# Designing a nanobody against a sulfur carrier protein

A phenylalanine stands out near the C-terminus of our target, between a pair of prolines and the short tail that ends the chain. The protein is the molybdopterin synthase sulfur carrier subunit from Actinopolyspora, and the binder is a nanobody.

Target: MEPERNVPTSRPEHAGGAATDSPERAPSGGVRVLVRYFAGARAAAGTAEENVEVTPAEADSGVTVSDVLRQVLAAHDARLGRVVAACSFLVDGVAVRDESTPVSDGSEVDVLPPFAGG

Starting nanobody: QVQLQESGGGVVGPGGSLRLACAFSGRDSSTYGMAWFRQTPGEERDFVAAINWDGSSTSYGDFVEGRFTITRDNAKNTVNLQMNFLKPEDTADYYCAAQRYRPGGIADLYWGQGTQVTVSS

Predicted structure:
Amino acid sequence: MEPERNVPTSRPEHAGGAATDSPERAPSGGVRVLVRYFAGARAAAGTAEENVEVTPAEADSGVTVSDVLRQVLAAHDARLGRVVAACSFLVDGVAVRDESTPVSDGSEVDVLPPFAGG
Amino acid sequence: QVQLQESGGGVVGPGGSLRLACAFSGRDSSTYGMAWFRQTPGEERDFVAAINWDGSSTSYGDFVEGRFTITRDNAKNTVNLQMNFLKPEDTADYYCAAQRYRPGGIADLYWGQGTQVTVSS
Repeated sequence: MEPERNVPTSRPEHAGGAATDSPERAPSGGVRVLVRYFAGARAAAGTAEENVEVTPAEADSGVTVSDVLRQVLAAHDARLGRVVAACSFLVDGVAVRDESTPVSDGSEVDVLPPFAGG
Repeated sequence: QVQLQESGGGVVGPGGSLRLACAFSGRDSSTYGMAWFRQTPGEERDFVAAINWDGSSTSYGDFVEGRFTITRDNAKNTVNLQMNFLKPEDTADYYCAAQRYRPGGIADLYWGQGTQVTVSS
């Protein structure tokens, strides 16, 4: 049984398997992700949440958690970097098992620091 | 495979008490930090309490205000949350979580299925 958390079931569906939509906004190949910070990560980030524009490591590949983290760390100082190195993560409310986990446009990524200081 | 199973939820009046339990199986619990979170519909998960792998360090969310106590028994692979002086705002699904740091990677994180706590007048 999985709990009914605030995980979105899907983002708006694009037509047909092979068909692609041109986003009205900006940069091709990238996605916009809402990053939410908990507890000590919130203090280190200086904000409770932020929207982050993330491009994939390779053109035409999907964006992953690794890509999101790279962008977040590039935009913040070493304080957040040290906290994030020990964190676990949720993507749309689902626990992340590895950094190659895909992230979609409009996804929410939660940053959970170590329990009880590790 | 790590599995977590919560129990002990239920319905209680304001000022009442409940004791939640989290059974950890699949691996030895003594290498994991353990925590309780809670969630109401439409809200993000709130941190409730955490305890480190050997029980020597605990922490609590601010809203706990000394009313809850987290404990663990590694010999029994269990974690408990004693909840006293419950208020209607404590009504939520309560989730047990287990976390272990992995060098060079994202920390392992496992969740239980949740147990409902309802505090009603």

Every structure here is model-generated, and every effect on binding is predicted from those structures rather than measured. Residues are numbered sequentially along each chain, not by an antibody scheme. Edits always refer to the binder, and each mutant is built on and compared with the best design so far. Initially that is the starting nanobody, which the model cannot place reliably on the target.

## 1. S57T+Y101L+A107F

From what the model says, S57T+Y101L+A107F likely diminishes binding. CDR2 gains a methyl group, while CDR3 loses one aromatic ring and gains another. Neither version docks convincingly, so contacts offer no explanation.

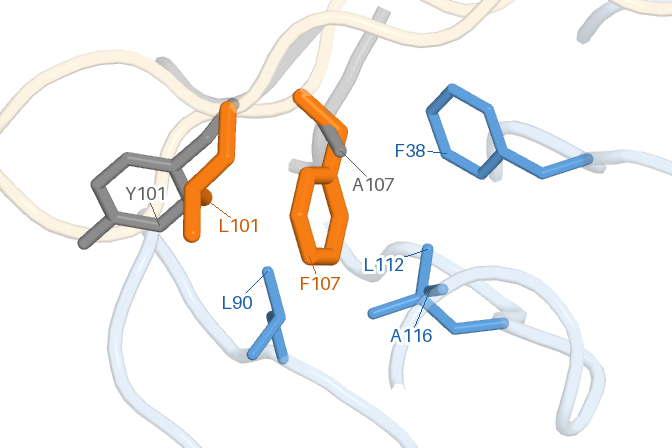
A107F and Y101L near target F38, L90, L112 and A116, with the old binder laid onto the new pose; old side chains are gray, new ones orange and target residues blue. Dashes in these pictures mark polar contacts in a single prediction; the text follows the consensus of the predictions, so the two can differ.

## 2. Q99G+L109V

On this prediction, Q99G+L109V would make binding weaker. Both edits trim CDR3, removing an amide and shortening a hydrophobic side chain. The pose remains uncertain.

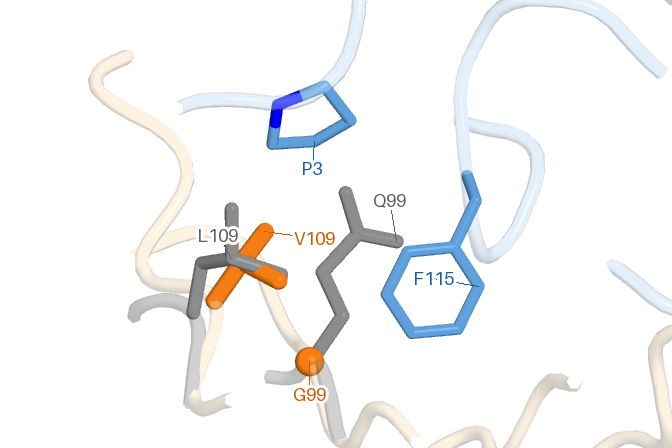
L109V and Q99G near target P3 and F115, with the old binder laid onto the new pose.

## 3. L109N

The predicted outcome of L109N is a loss of binding. A polar amide replaces a similarly sized hydrocarbon, hinting that this position prefers nonpolar chemistry, though there is no dependable interface to inspect.

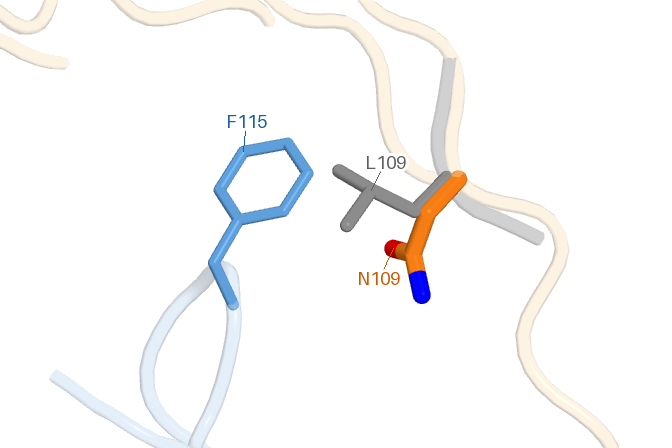
L109N near target F115, with the old binder laid onto the new pose.

## 4. I51F+A98V+Q99V

With I51F+A98V+Q99V in place, the modelled binder plausibly binds worse. These edits make CDR2 and CDR3 more hydrophobic without settling the nanobody onto a site.

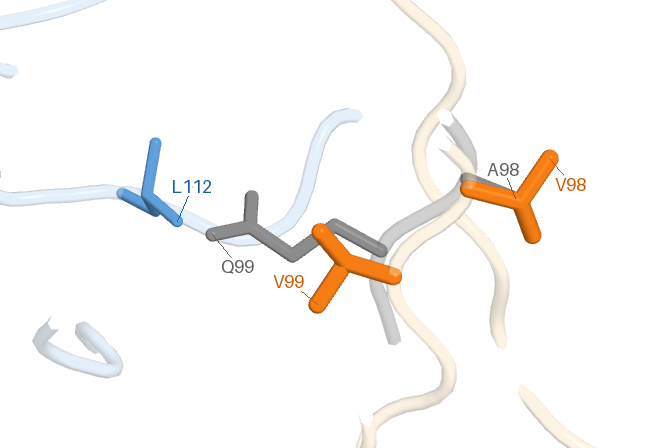
Q99V and A98V near target L112, with the old binder laid onto the new pose.

## 5. I106H

The model says I106H likely weakens binding. A polar ring replaces an aliphatic side chain in CDR3, but the placement is too doubtful to say why that matters.

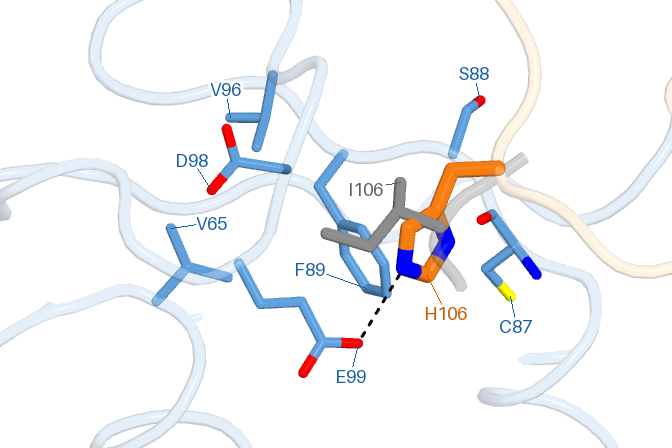
I106H near target V65, C87, S88, F89, V96, D98 and E99.

## 6. Q99L+A107H

On this prediction, Q99L+A107H would bind more weakly. Position 99 loses its hydrogen-bonding group and position 107 grows. No reliable pose emerges, and we still hold the starting sequence.

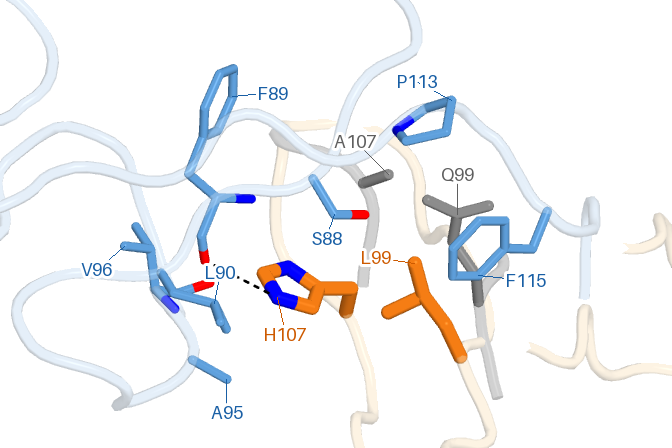
Q99L and A107H near target S88, F89, L90, A95, V96, P113 and F115.

## 7. Y101I

The predicted outcome of Y101I is a gain in binding. The nanobody now has a credible pose, with I101 in CDR3 resting against target P114. A side chain smaller than tyrosine may fit more easily beside that proline ring.

The pose also shows binder A50, A97 and L109 gathered around target F115. We carry Y101I forward as the best design so far.

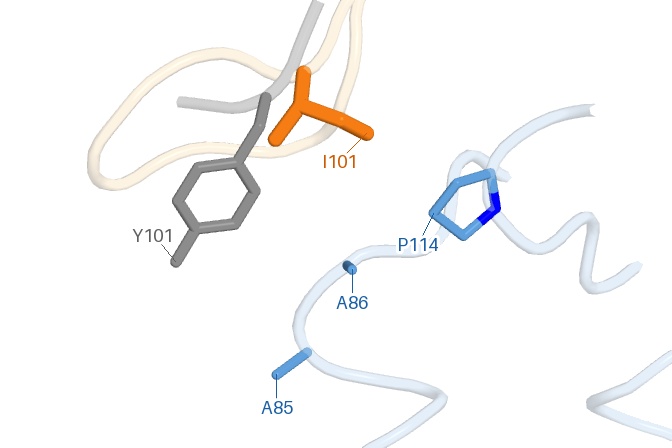
Y101I near target A85, A86 and P114.

## 8. A50V+R102Y+D108E

With A50V+R102Y+D108E, the modelled binder plausibly binds much worse, and its pose becomes uncertain. Before the edits, A50 in CDR2 lies against target F115 and A116, R102 hydrogen-bonds to the backbone of target R97, and D108 has no steady partner. Valine may crowd the target's tail, or tyrosine may forfeit the hydrogen bond; we cannot separate these effects.

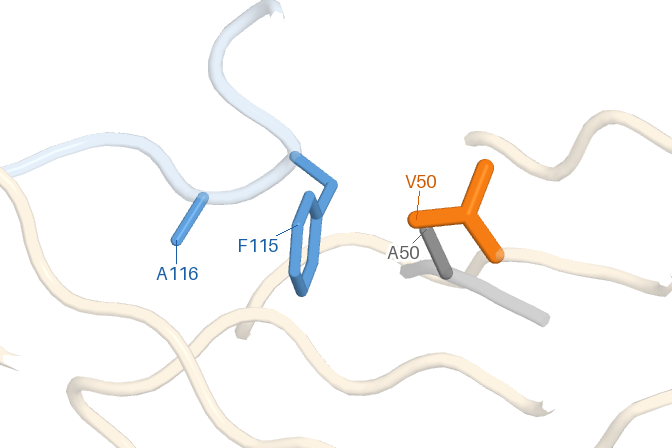
A50V near target F115 and A116.

## 9. G33N+I101E

From what the model says, G33N+I101E likely diminishes binding sharply. G33 in CDR1 grazes target F115 and I101 meets target P114, but the mutant has no reliable pose. It adds a side chain where there was none and a charge beside the proline, and either could be responsible.

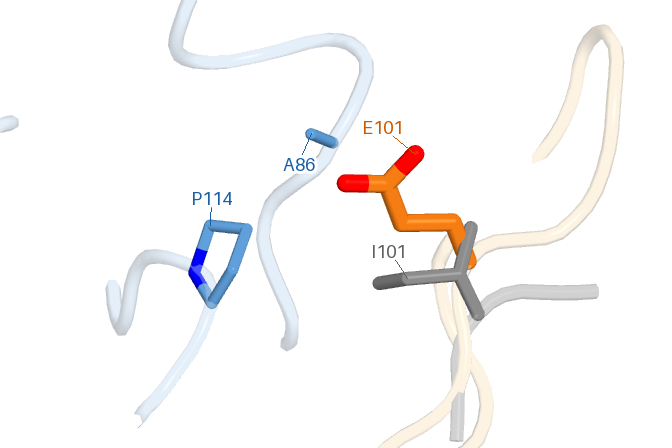
I101E near target A86 and P114.

## 10. M34F+S57E

On this prediction, M34F+S57E would make binding weaker. M34 in CDR1 only brushes target F115, while S57 hydrogen-bonds to the backbone of target A116. Glutamate cannot donate a hydrogen bond as serine can, which may help explain the lost pose, although the bulkier F34 could also contribute.

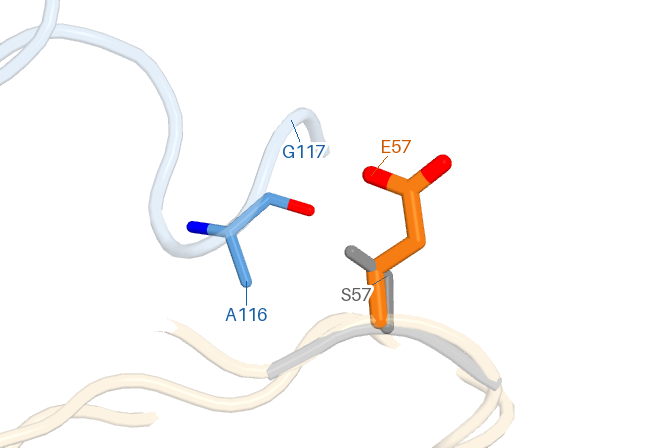
S57E near target A116 and G117, with the mutant laid onto the earlier design's pose.

## 11. G33A

The predicted outcome of G33A is a loss of binding. One added methyl group at the edge of target F115 is enough to unsettle the pose. Perhaps space is tight, or CDR1 needs glycine's backbone freedom. Either reading makes G33N a suspect in mutant 9.

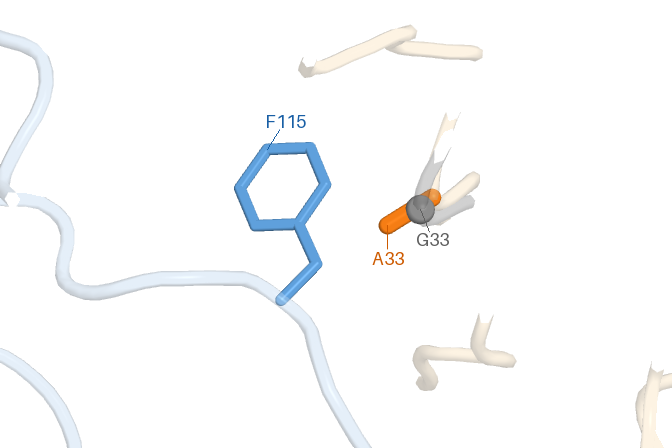
G33A near target F115.

## 12. A98N+L109Y

With A98N+L109Y, the modelled binder plausibly binds far worse and no longer docks clearly. A98 has only a glancing contact with target F115. L109, however, nestles among target S88, L90, A95 and F115, and its backbone hydrogen-bonds to target R97. Tyrosine may overfill that space, though A98N could share the blame.

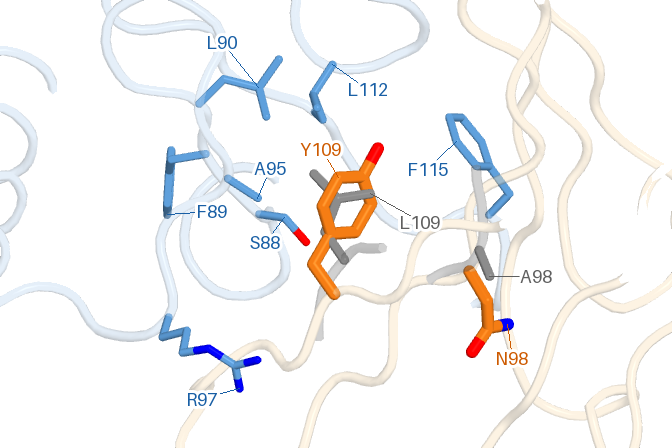
L109Y and A98N near target S88, F89, L90, A95, R97, L112 and F115.

## 13. I106H

The model says I106H, now on the Y101I background, likely reduces binding greatly. This time we can see what is at stake: I106 lies against target F89, D98 and E99. With histidine the pose is unreliable, which suggests that a small polar ring is a poor substitute for nonpolar contact with F89.

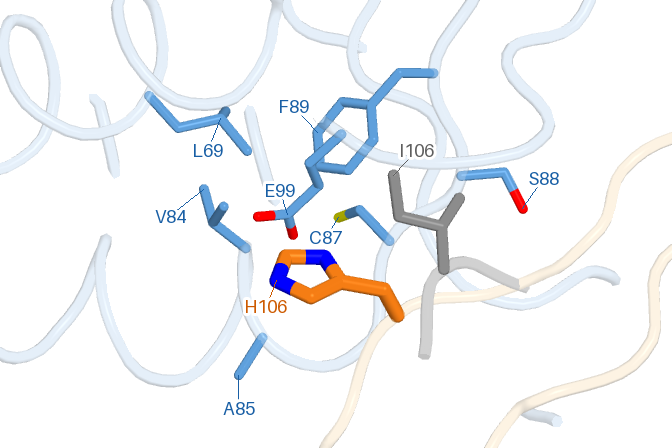
I106H near target L69, V84, A85, C87, S88, F89 and E99.

## 14. S57G+D108E+L109I

On this prediction, S57G+D108E+L109I would make binding much weaker. Glycine removes the hydroxyl that can bond to target A116, and isoleucine reshapes the side chain wedged beside target L90 and F115. D108 has no consistent contact to lose. The pose dissolves, with no single edit identifiable as the cause.

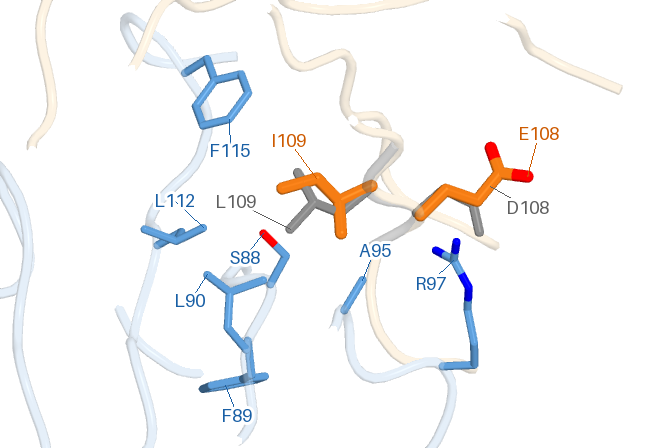
L109I and D108E near target S88, F89, L90, A95, R97, L112 and F115, with the mutant laid onto the earlier design's pose.

## 15. A97G+I101S

The predicted outcome of A97G+I101S is a loss of binding. The pose survives, but position 97 slips from close packing to a light touch on target F115, and position 101 does the same on target P114. Both side chains shrink, so reduced contact with those rings is a reasonable explanation.

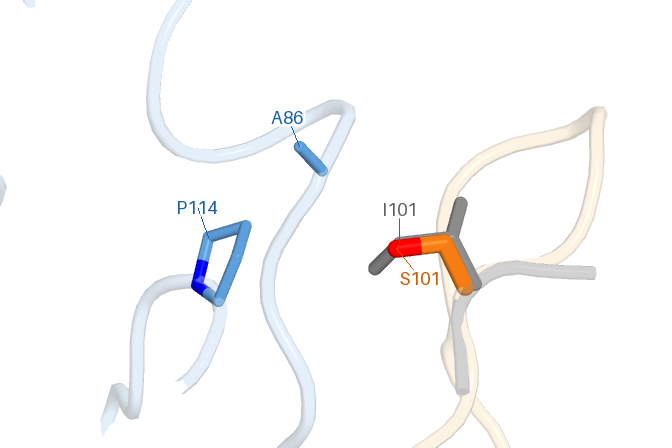
I101S near target A86 and P114.

## 16. W53K+I101E+I106Y

With W53K+I101E+I106Y, the modelled binder plausibly binds far better. Y106 keeps isoleucine's contacts with target F89 and E99, gives up target D98, and reaches target L69, V84 and A85 on the neighboring helices. A broad aromatic ring seems well suited to this largely nonpolar patch.

K53 in CDR2 skims target G118, as tryptophan did, and E101 only brushes target P114 and G118. The backbone of framework R45 gains a hydrogen bond to target R36. Y106 is the likeliest contributor, but it is not tested alone. Glutamate at 101 is evidently tolerated here, and all three edits go forward.

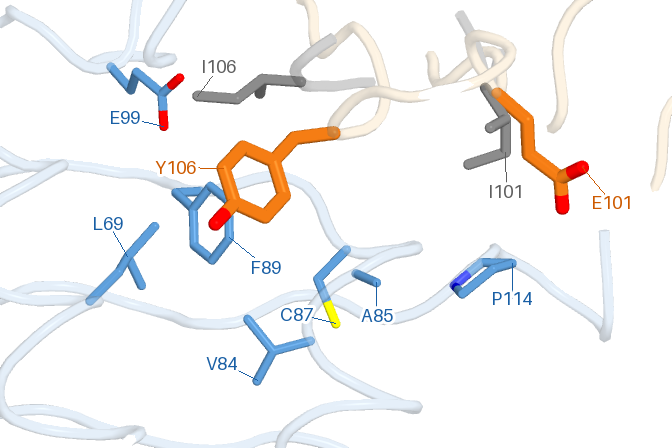
I106Y and I101E near target L69, V84, A85, C87, F89, E99 and P114.

## 17. N52L+D108F+L109V

From what the model says, N52L+D108F+L109V likely diminishes binding severely, leaving no trustworthy pose. N52 lightly touches the target's tail, and D108 grazes target S88. L109 is more deeply engaged, now reaching target L112 too. Valine may underfill that space, although making two polar positions hydrophobic could also hurt.

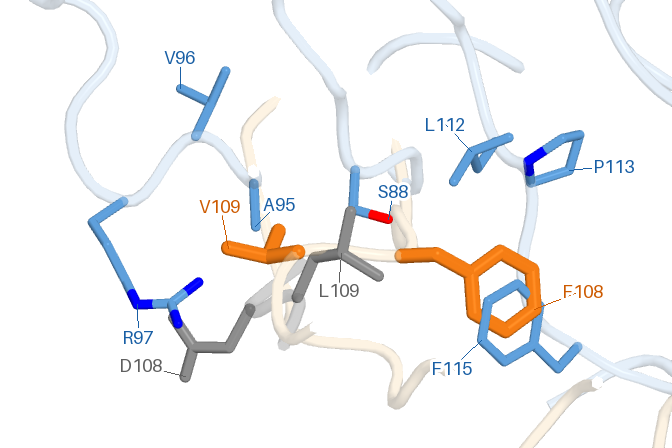
L109V and D108F near target S88, A95, V96, R97, L112, P113 and F115, with the mutant laid onto the earlier design's pose.

## 18. I51Q+G105R

On this prediction, I51Q+G105R would make binding stronger. The edited positions hardly explain it: before and after, 51 in CDR2 just brushes target A116 and 105 in CDR3 just brushes target A85.

Elsewhere, binder N52 gains packing and a backbone-directed hydrogen bond with target G118, and binder S57 closes against target A116. Framework E44 and R45 lose their interactions with target R36, including E44's salt bridge. The edits may act indirectly, seating CDR2 better on the tail. Both are kept.

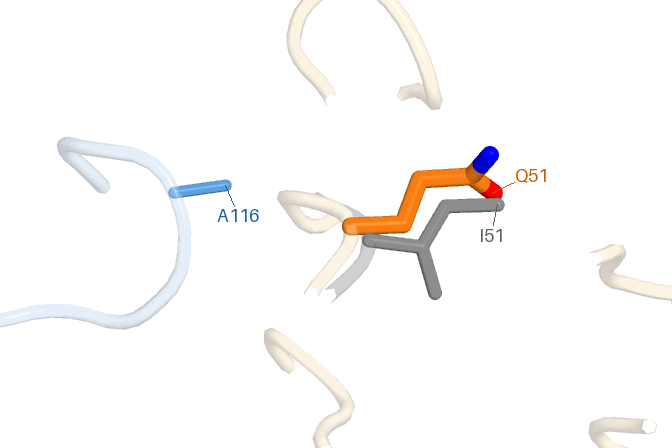
I51Q near target A116.

## What this target wants

Mutant 18 is the best design overall, with a confidently modelled interface and far better predicted binding than the start. Its net edits are I51Q+W53K+Y101E+G105R+I106Y.

Final nanobody: QVQLQESGGGVVGPGGSLRLACAFSGRDSSTYGMAWFRQTPGEERDFVAAQNKDGSSTSYGDFVEGRFTITRDNAKNTVNLQMNFLKPEDTADYYCAAQRERPGRYADLYWGQGTQVTVSS

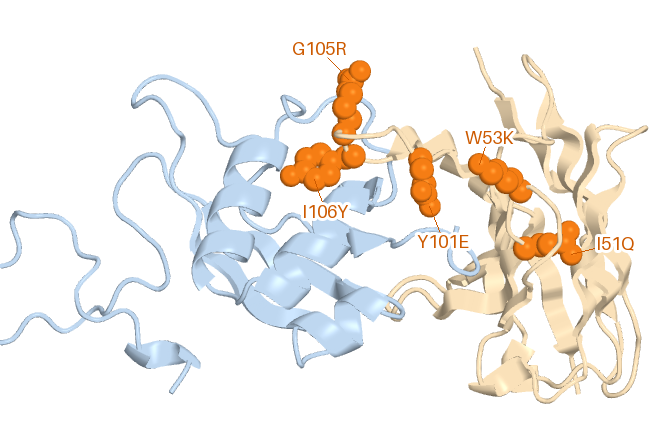
The whole final complex, with the target pale blue, the binder pale orange and side chains that differ from the start as orange spheres.

The predictions favor a snug enclosure for target F115, built from small binder residues A35, A50 and A97 and larger hydrophobic F37 and L109. Binder F37, R45 and W111 cover the adjoining strands at target F38 and L90, with R45 forming a salt bridge to target D110. Tyrosine at binder 106 suits the patch around target L69, V84 and F89.

They also favor polar partners for exposed backbone. Binder Q99 hydrogen-bonds to the main chain of target L112, P113 and F115, as well as to target S88. Binder N52 and S57 hold the tail, and binder A107 pairs backbone to backbone with target C87. Position 101 is less exacting, since both isoleucine and glutamate can lie against target P114.

The clearest things to avoid in the binder are a side chain at 33, histidine at 106 and asparagine at 109, each predicted to weaken binding on its own. Replacing A50, S57 or Q99, or otherwise reshaping L109, also looks unfavorable, though that evidence comes from combined edits.